Engineer: A phenylalanine sits on a strand at the binding site of our target, a SPOR domain-containing protein from Desulfovibrio.

The target sequence, possibly just one domain, is: ASNARNAATPSAAQNQGQAPGATATQEQLYDYVFQAAAFKGEDDANRLRKRLEGRGLRTRLQKSGKVQLVMINLRGTERDADNLREELKRMKLGAPIQTSKKAVPGKSRKTAR

The starting design, a 92-residue minibinder, is: NVKKVTLVAQEGGVYIFEDEDGNDLDLSKIGKEISEKEVERILDSGEENYFVFKDKKNKKYYYMEIPDSELRGKNFEQMIDYIAEKLAKLLN

Folding the sequences together gives this model.
């Protein structure tokens, strides 16, 4: 493994392998889907949905076999997802199951409308 | 005597099951009783081999270790079916 260490500081050439995928310096946005809970009864699932929506979270129900899954949709950075996990922990809901994470094109010029 | 168990609720890492008639299960037969503090420790650890069960009637918690090799490749519904089978066997 000669050359494992070139003197190159992490110069442009060496760091470039890291910049595209690993960096979120502009805070890459993702569309996350989390499963927060599962309930046999729809009423209990909706009660949780209302609690979550009261905190500003977007939710939906998804049926899986005999249960209703309470799903949370979040568009945000990895920091936003971590904040959501901490908030769910404070609500005594435990860690959610992340079922999807898809990068949002960070340069979309969709204006705030 | 317990033919089938079904999932009633799962919130985070805590599971509630009942028998098919809606009766509570005797969870003392399935594993070790743990305190709420120990539940928090298990759930915070992120160790996915441990499953925490709650007895709604007496509000006690129990846990069971299920090795990852037994769960590999299962989706949520398949995992729940597998856990239900293990519970039913332990309860009889």
């Amino acid at each position: 493994a000669s050359n494992a260490r070139n003197a190159a500081t992490p110069s442009a050439a060496q760091n470039q392998g890291q910049a595209p995928g690993a960096t979120a310096t502009q805070e890459q946005l993702y569309d996350y889907v989390f499963q927060a809970a599962a309930f046999k009864g729809e009423d209990d699932a909706n009660r949780l949905r209302k609690r979550l929506e009261g905190r500003g979270l977007r939710t939906r129900l998804q049926k899986s076999g005999k249960v209703q899954l309470v799903m949370i949709n979040l568009r945000g950075t990895e920091r936003d997802a971590d904040n959501l996990r901490e908030e769910l922990k404070r609500m005594k809901l435990g860690a959610p199951i992340q079922t999807s994470k898809k990068a949002v094109p960070g340069k979309s010029r969709k204006t705030a409308r | 005597n317990v033919k089938k168990v079904t999932l009633v609720a799962q919130e985070g890492g805590v599971y509630i099951f009942e028998d098919e008639d809606g009766n509570d299960l005797d969870l003392s037969k399935i594993g070790k009783e743990i305190s709420e503090k120990e539940v928090e420790r298990i759930l915070d650890s992120g160790e996915e081999n441990y499953f925490v069960f709650k007895d709604k009637k007496n509000k006690k918690y129990y846990y069971m270790e299920i090795p990852d090799s037994e769960l590999r490749g299962k989706n949520f519904e398949q995992m729940i079916d597998y856990i239900a089978e293990k519970l039913a066997k332990l309860l009889n």

How do they meet?

Analyst: Every structure and binding effect here is computed, not measured. That phenylalanine is target F39, and binder A9 and E11 rest against it. Binder V8, Q10 and G12 make backbone hydrogen bonds with target K40, A38 and L93, respectively. Binder F76 lies against target A38, L69 and I97, while binder E40 and D44 form salt bridges with target K92 and K89.

Engineer: In the first round, does E11V+F76I make this a weaker binder?

Analyst: Yes, it is predicted to be weaker. On the binder's first strand, E11 contacts target F39 and L93, and F76 supplies a ring from the second helix. Both become shorter, branched residues. The variant has no reliable placement, and this round cannot separate the two mutations. The start remains the working design.

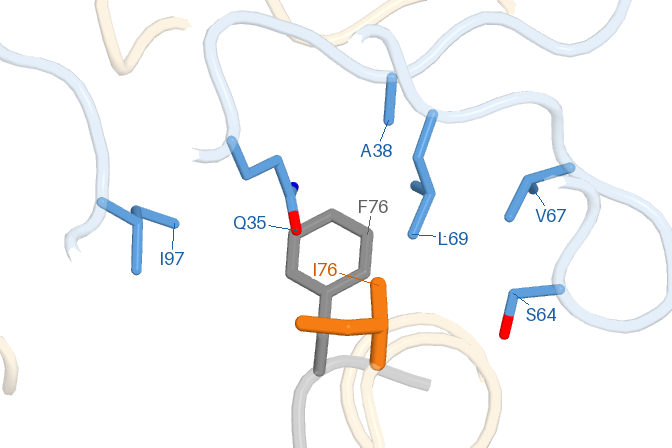
F76I near target A38, L69 and I97, with the old side chain gray, the new one orange and target residues blue. In every panel, a dashed line is a polar contact in that particular model; the text goes by what most predictions agree on, which may be fewer bonds.

Engineer: What happens to binding with F76I alone?

Analyst: Predicted binding gets far weaker, with no dependable pose. Isoleucine is still hydrophobic, but probably cannot span target A38, L69 and I97 as the broad ring does.

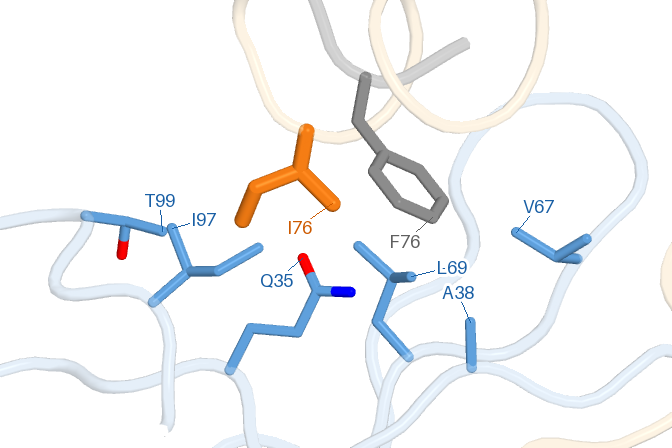
F76I beside target A38, V67, L69 and I97.

Engineer: Is F76H an improvement over the working design?

Analyst: No, it is a large predicted step backward, and the pose is again uncertain. Histidine keeps a ring, but a smaller, more polar one. Taken with isoleucine, this suggests the patch needs both breadth and hydrophobicity. Binder F76 stays.

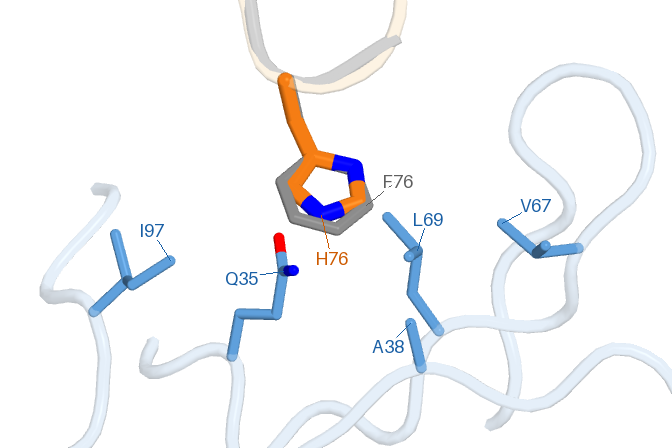
F76H laid onto the earlier design's pose, near target A38, L69 and I97.

Engineer: Does A9F weaken or strengthen the grip?

Analyst: It greatly weakens the modelled grip. Alanine's methyl group meets target F39 from the first strand. A rigid, bulky ring may not fit there, though no trustworthy pose is available to confirm that.

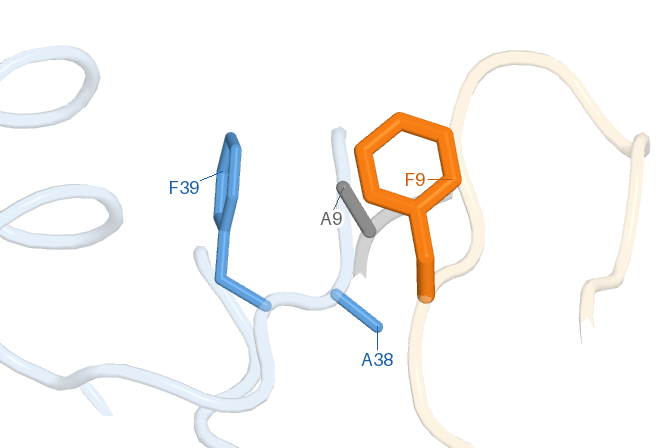
A9F beside target A38 and F39.

Engineer: How does Q10F fare?

Analyst: Far worse in the prediction, with no settled placement. Binder Q10 pairs its backbone with target A38. Phenylalanine could in principle make that bond too, so the trouble may be its bulk or the loss of glutamine's polar amide.

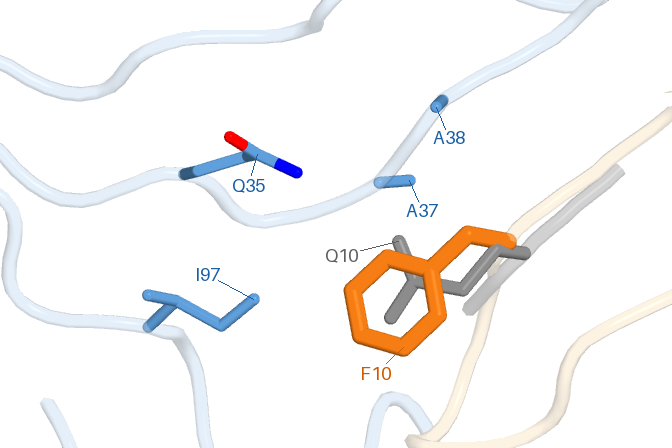
Q10F among target Q35, A37, A38 and I97.

Engineer: Is G31A favourable or unfavourable?

Analyst: Neither; it is predicted to be neutral. The pose shifts, but neither residue in this binder loop holds a steady target contact. The working design is still the start.

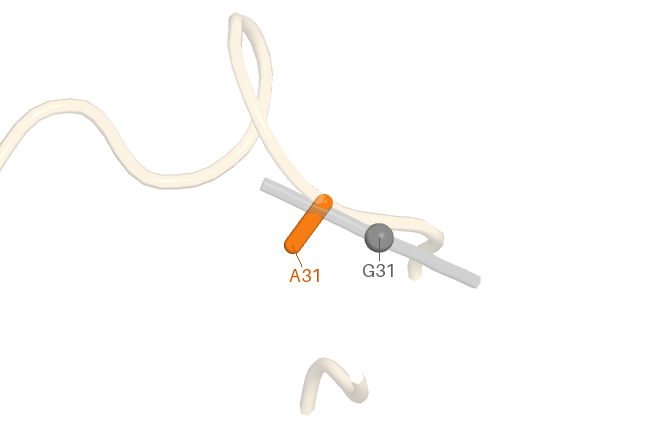
G31A, with no target residue close enough to draw.

Engineer: Does L7F make the binder weaker?

Analyst: No, it is predicted to be stronger. Leucine on the first strand contacts target V67, whereas phenylalanine also reaches target A38 and F39. Binder F76 gains contact with target V67 too. The larger ring plausibly fills out this hydrophobic patch, and L7F joins the working design.

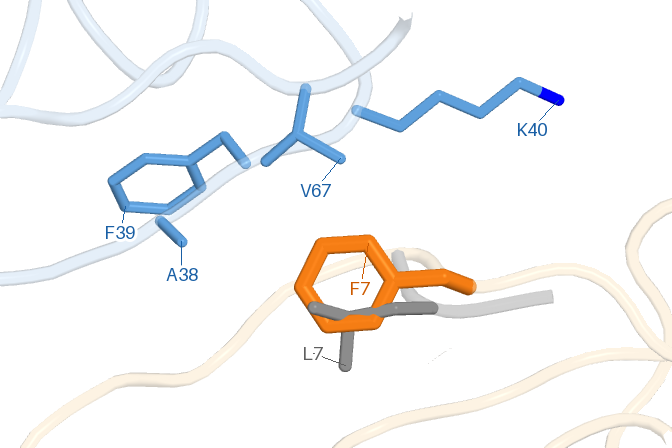
L7F beside target A38, F39, K40 and V67.

Engineer: What happens if we go with G12L+E77W?

Analyst: Computed binding gets much weaker. Binder G12, in a loop, bonds to the backbone of target L93. Binder E77, on the second helix, touches target G65 and hydrogen-bonds to the backbone of target K66. Added bulk could disturb either site, but the variant cannot be placed reliably, and neither mutation can be singled out.

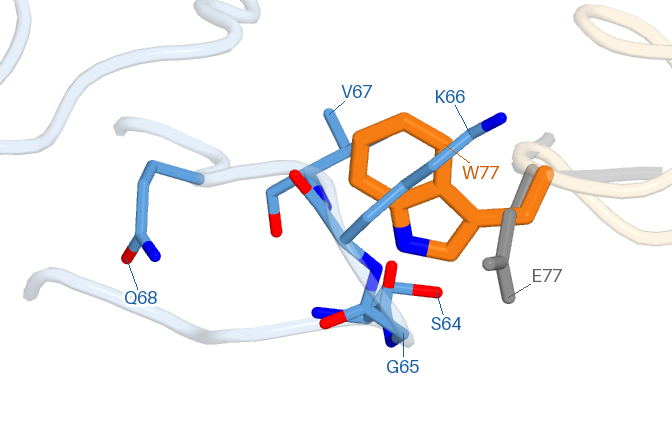
E77W laid onto the earlier design's pose, near target S64, G65 and K66.

Engineer: Is G12M an improvement?

Analyst: No, a predicted step backward. Methionine rests against target L93, but glycine's backbone bond to that residue disappears, as does binder E11's contact with it. Binder Q10 gains a hydrogen bond to the backbone of target A38, apparently too little compensation.

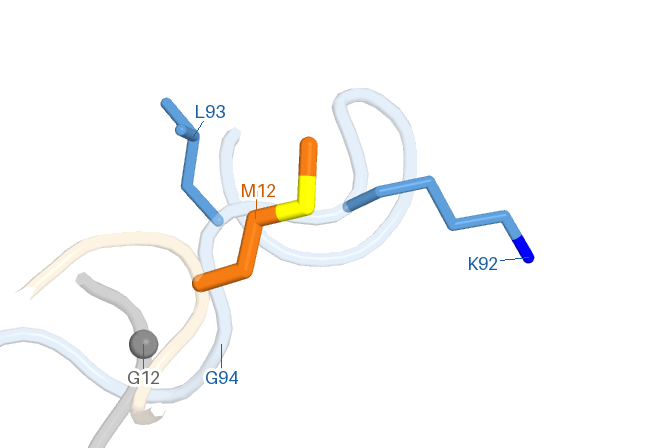
G12M beside target K92, L93 and G94.

Engineer: Does D81K weaken or strengthen the grip?

Analyst: It weakens the predicted grip. This reverses a charge on the second helix and the pose moves, but neither residue steadily touches the target. The contacts do not explain the loss.

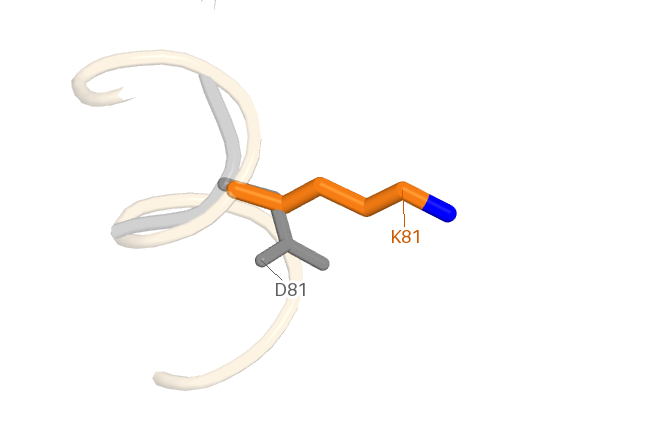
D81K, with the old binder laid onto the new pose and no target residue near enough to draw.

Engineer: How does E11M+G13S fare against the working design?

Analyst: It is predicted to fare better. In the working design, E11 contacts target A37 and L93; methionine meets target F39 instead. Binder G13 has no stable partner, whereas serine bonds to the backbone of target A95 through both its backbone and its side chain. Binder Q10 gains hydrogen bonds to target Q35 and contact with target A37, while binder V8 loses its bond to target K40. The new bonds may anchor the strand's end and the loop, though neither mutation is isolated. Both carry forward.

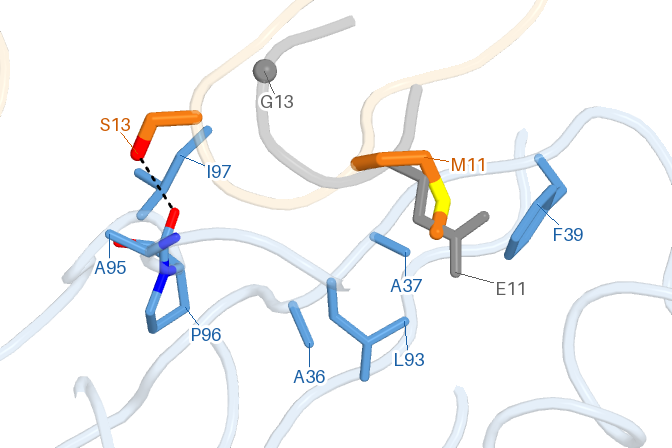
E11M+G13S near target A37, F39, L93 and A95.

Engineer: Is A9D+E77Y favourable or unfavourable?

Analyst: Strongly unfavourable in the prediction, with no credible pose. A9D puts a short, charged side chain where alanine meets target F39. E77Y replaces a glutamate that fits along target S64, G65 and V67 and bonds to the backbone of target K66. Either could be responsible.

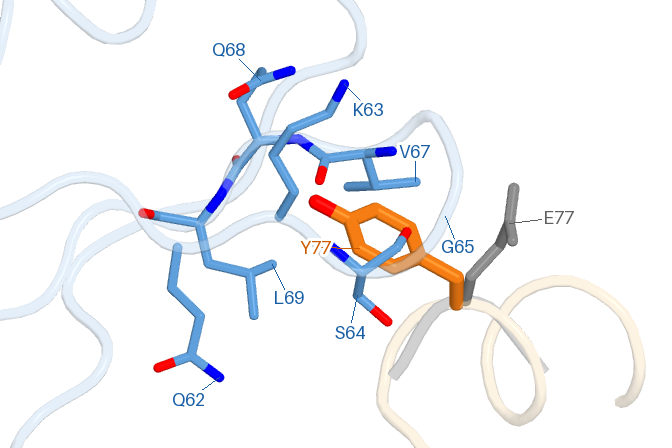
E77Y laid onto the earlier design's pose, near target S64, G65 and V67.

Engineer: Does Y15L make it a weaker binder?

Analyst: Yes, weaker as modelled. Tyrosine on the second strand only grazes target I97, and leucine makes no lasting contact. Binder E77 also stops nestling against target S64, so the tyrosine may support the interface indirectly.

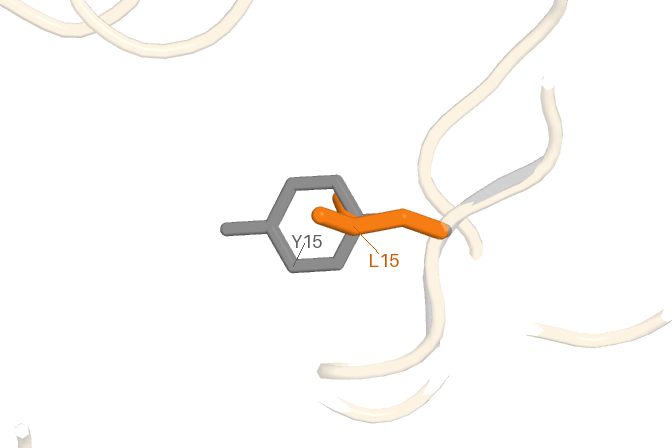
Y15L, with the old binder laid onto the new pose and no target residue near enough to draw.

Engineer: What happens to binding with G12M+G31A?

Analyst: It is predicted to improve. Binder G12 now bonds to the backbones of target A36 and L93. Methionine keeps the first bond and settles among target A36, L88, L93, G94, A95 and P96. Binder F7 gains a backbone hydrogen bond to target K40, while binder position 31 still has no steady contact.

G12M alone is predicted to hurt in the earlier design, so E11M+G13S may have positioned the loop to let methionine reach this pocket. A contribution from G31A cannot be excluded. Both mutations enter the working design.

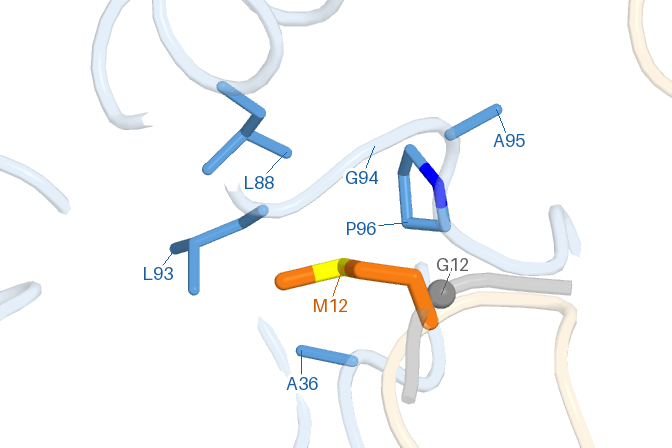
G12M among target A36, L88, L93, G94, A95 and P96.

Engineer: Is S13Q+I80A an improvement?

Analyst: No, a large step backward in predicted binding. Glutamine loses serine's bonds to target A95 and merely brushes target A95, P96 and I97. On the second helix, alanine loses isoleucine's light touch on target V67. Binder E77 gains contact there, but the bonds from binder F7 to target K40 and from binder Q10 to the backbone of target Q35 vanish. Losing the loop's anchor is a plausible cause, though I80A may share the blame.

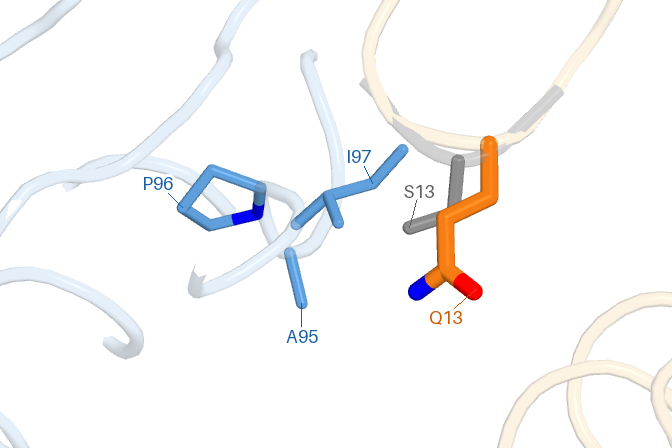
S13Q beside target A95, P96 and I97.

Engineer: Does A9K weaken or strengthen the grip?

Analyst: It strengthens the computed grip and is kept. Lysine lies against target F39 just as alanine does, so the contacts alone do not explain it. Its flexible chain might run along the ring while holding its charge in solvent, which neither rigid phenylalanine nor short aspartate could do.

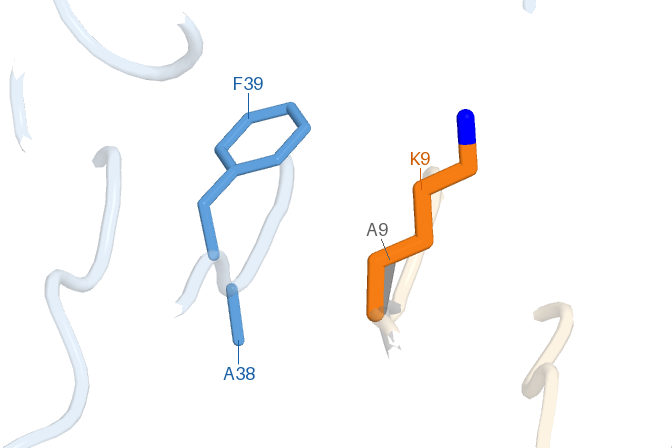
A9K beside target A38 and F39, with the old binder laid onto the new pose.

Engineer: How does E48Q fare?

Analyst: About equally, by prediction. Glutamate in this binder loop has no steady partner, and glutamine only skims target Q98. Target K89 trades its salt bridge with binder D44 for one with binder E40, apparently an even exchange. The mutation is not kept.

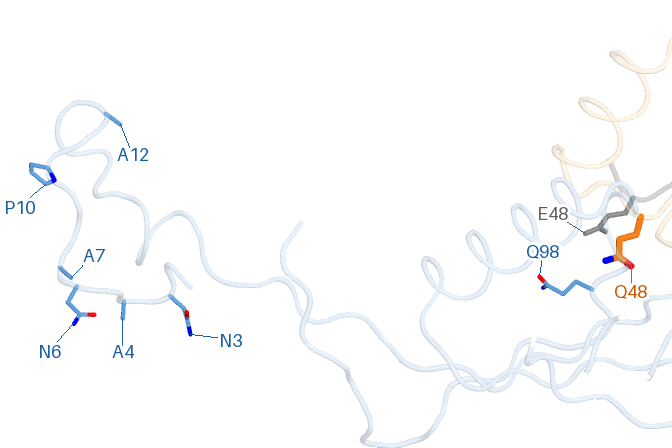
E48Q near target Q98 and N-terminal target residues including N3, N6 and P10.

Engineer: Which design comes out best overall?

Analyst: The one carrying L7F+A9K+E11M+G12M+G13S+G31A. It is predicted to bind far better than the start, with a confidently modelled interface.

Its sequence is: NVKKVTFVKQMMSVYIFEDEDGNDLDLSKIAKEISEKEVERILDSGEENYFVFKDKKNKKYYYMEIPDSELRGKNFEQMIDYIAEKLAKLLN

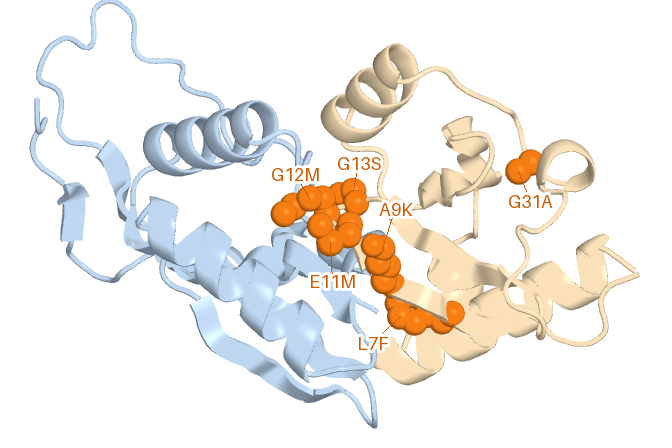
The whole final complex, with the target pale blue, the binder pale orange and side chains that differ from the start as orange spheres.

Engineer: What does this target want from a binder?

Analyst: The predictions favour a strand and loop that pair with the target's backbone: binder Q10 with target A38, binder M12 with target A36, and binder S13 with target A95. Polar side chains reinforce this, with the glutamine bonding to target Q35 and the small serine to target A95.

Around those bonds they favour hydrophobic packing. Binder F7 and F76 both meet target A38, and the latter also covers target V67 and L69. Binder K9 lies on target F39, and binder M11 ends up against target L48. Binder M12 fills the pocket by target L88 and L93, though its gain appears only alongside binder M11, S13 and A31. At the edges, the best design keeps binder E77 along target S64 to K66, and a salt bridge to target K89.

The predictions argue against a smaller or more polar residue at binder position 76, phenylalanine at 9 or 10, and Y15L or D81K despite their scant direct contact. Aromatics at binder 77, aspartate at 9, leucine at 12, glutamine at 13 and alanine at 80 also look risky, but that evidence comes only from paired mutations.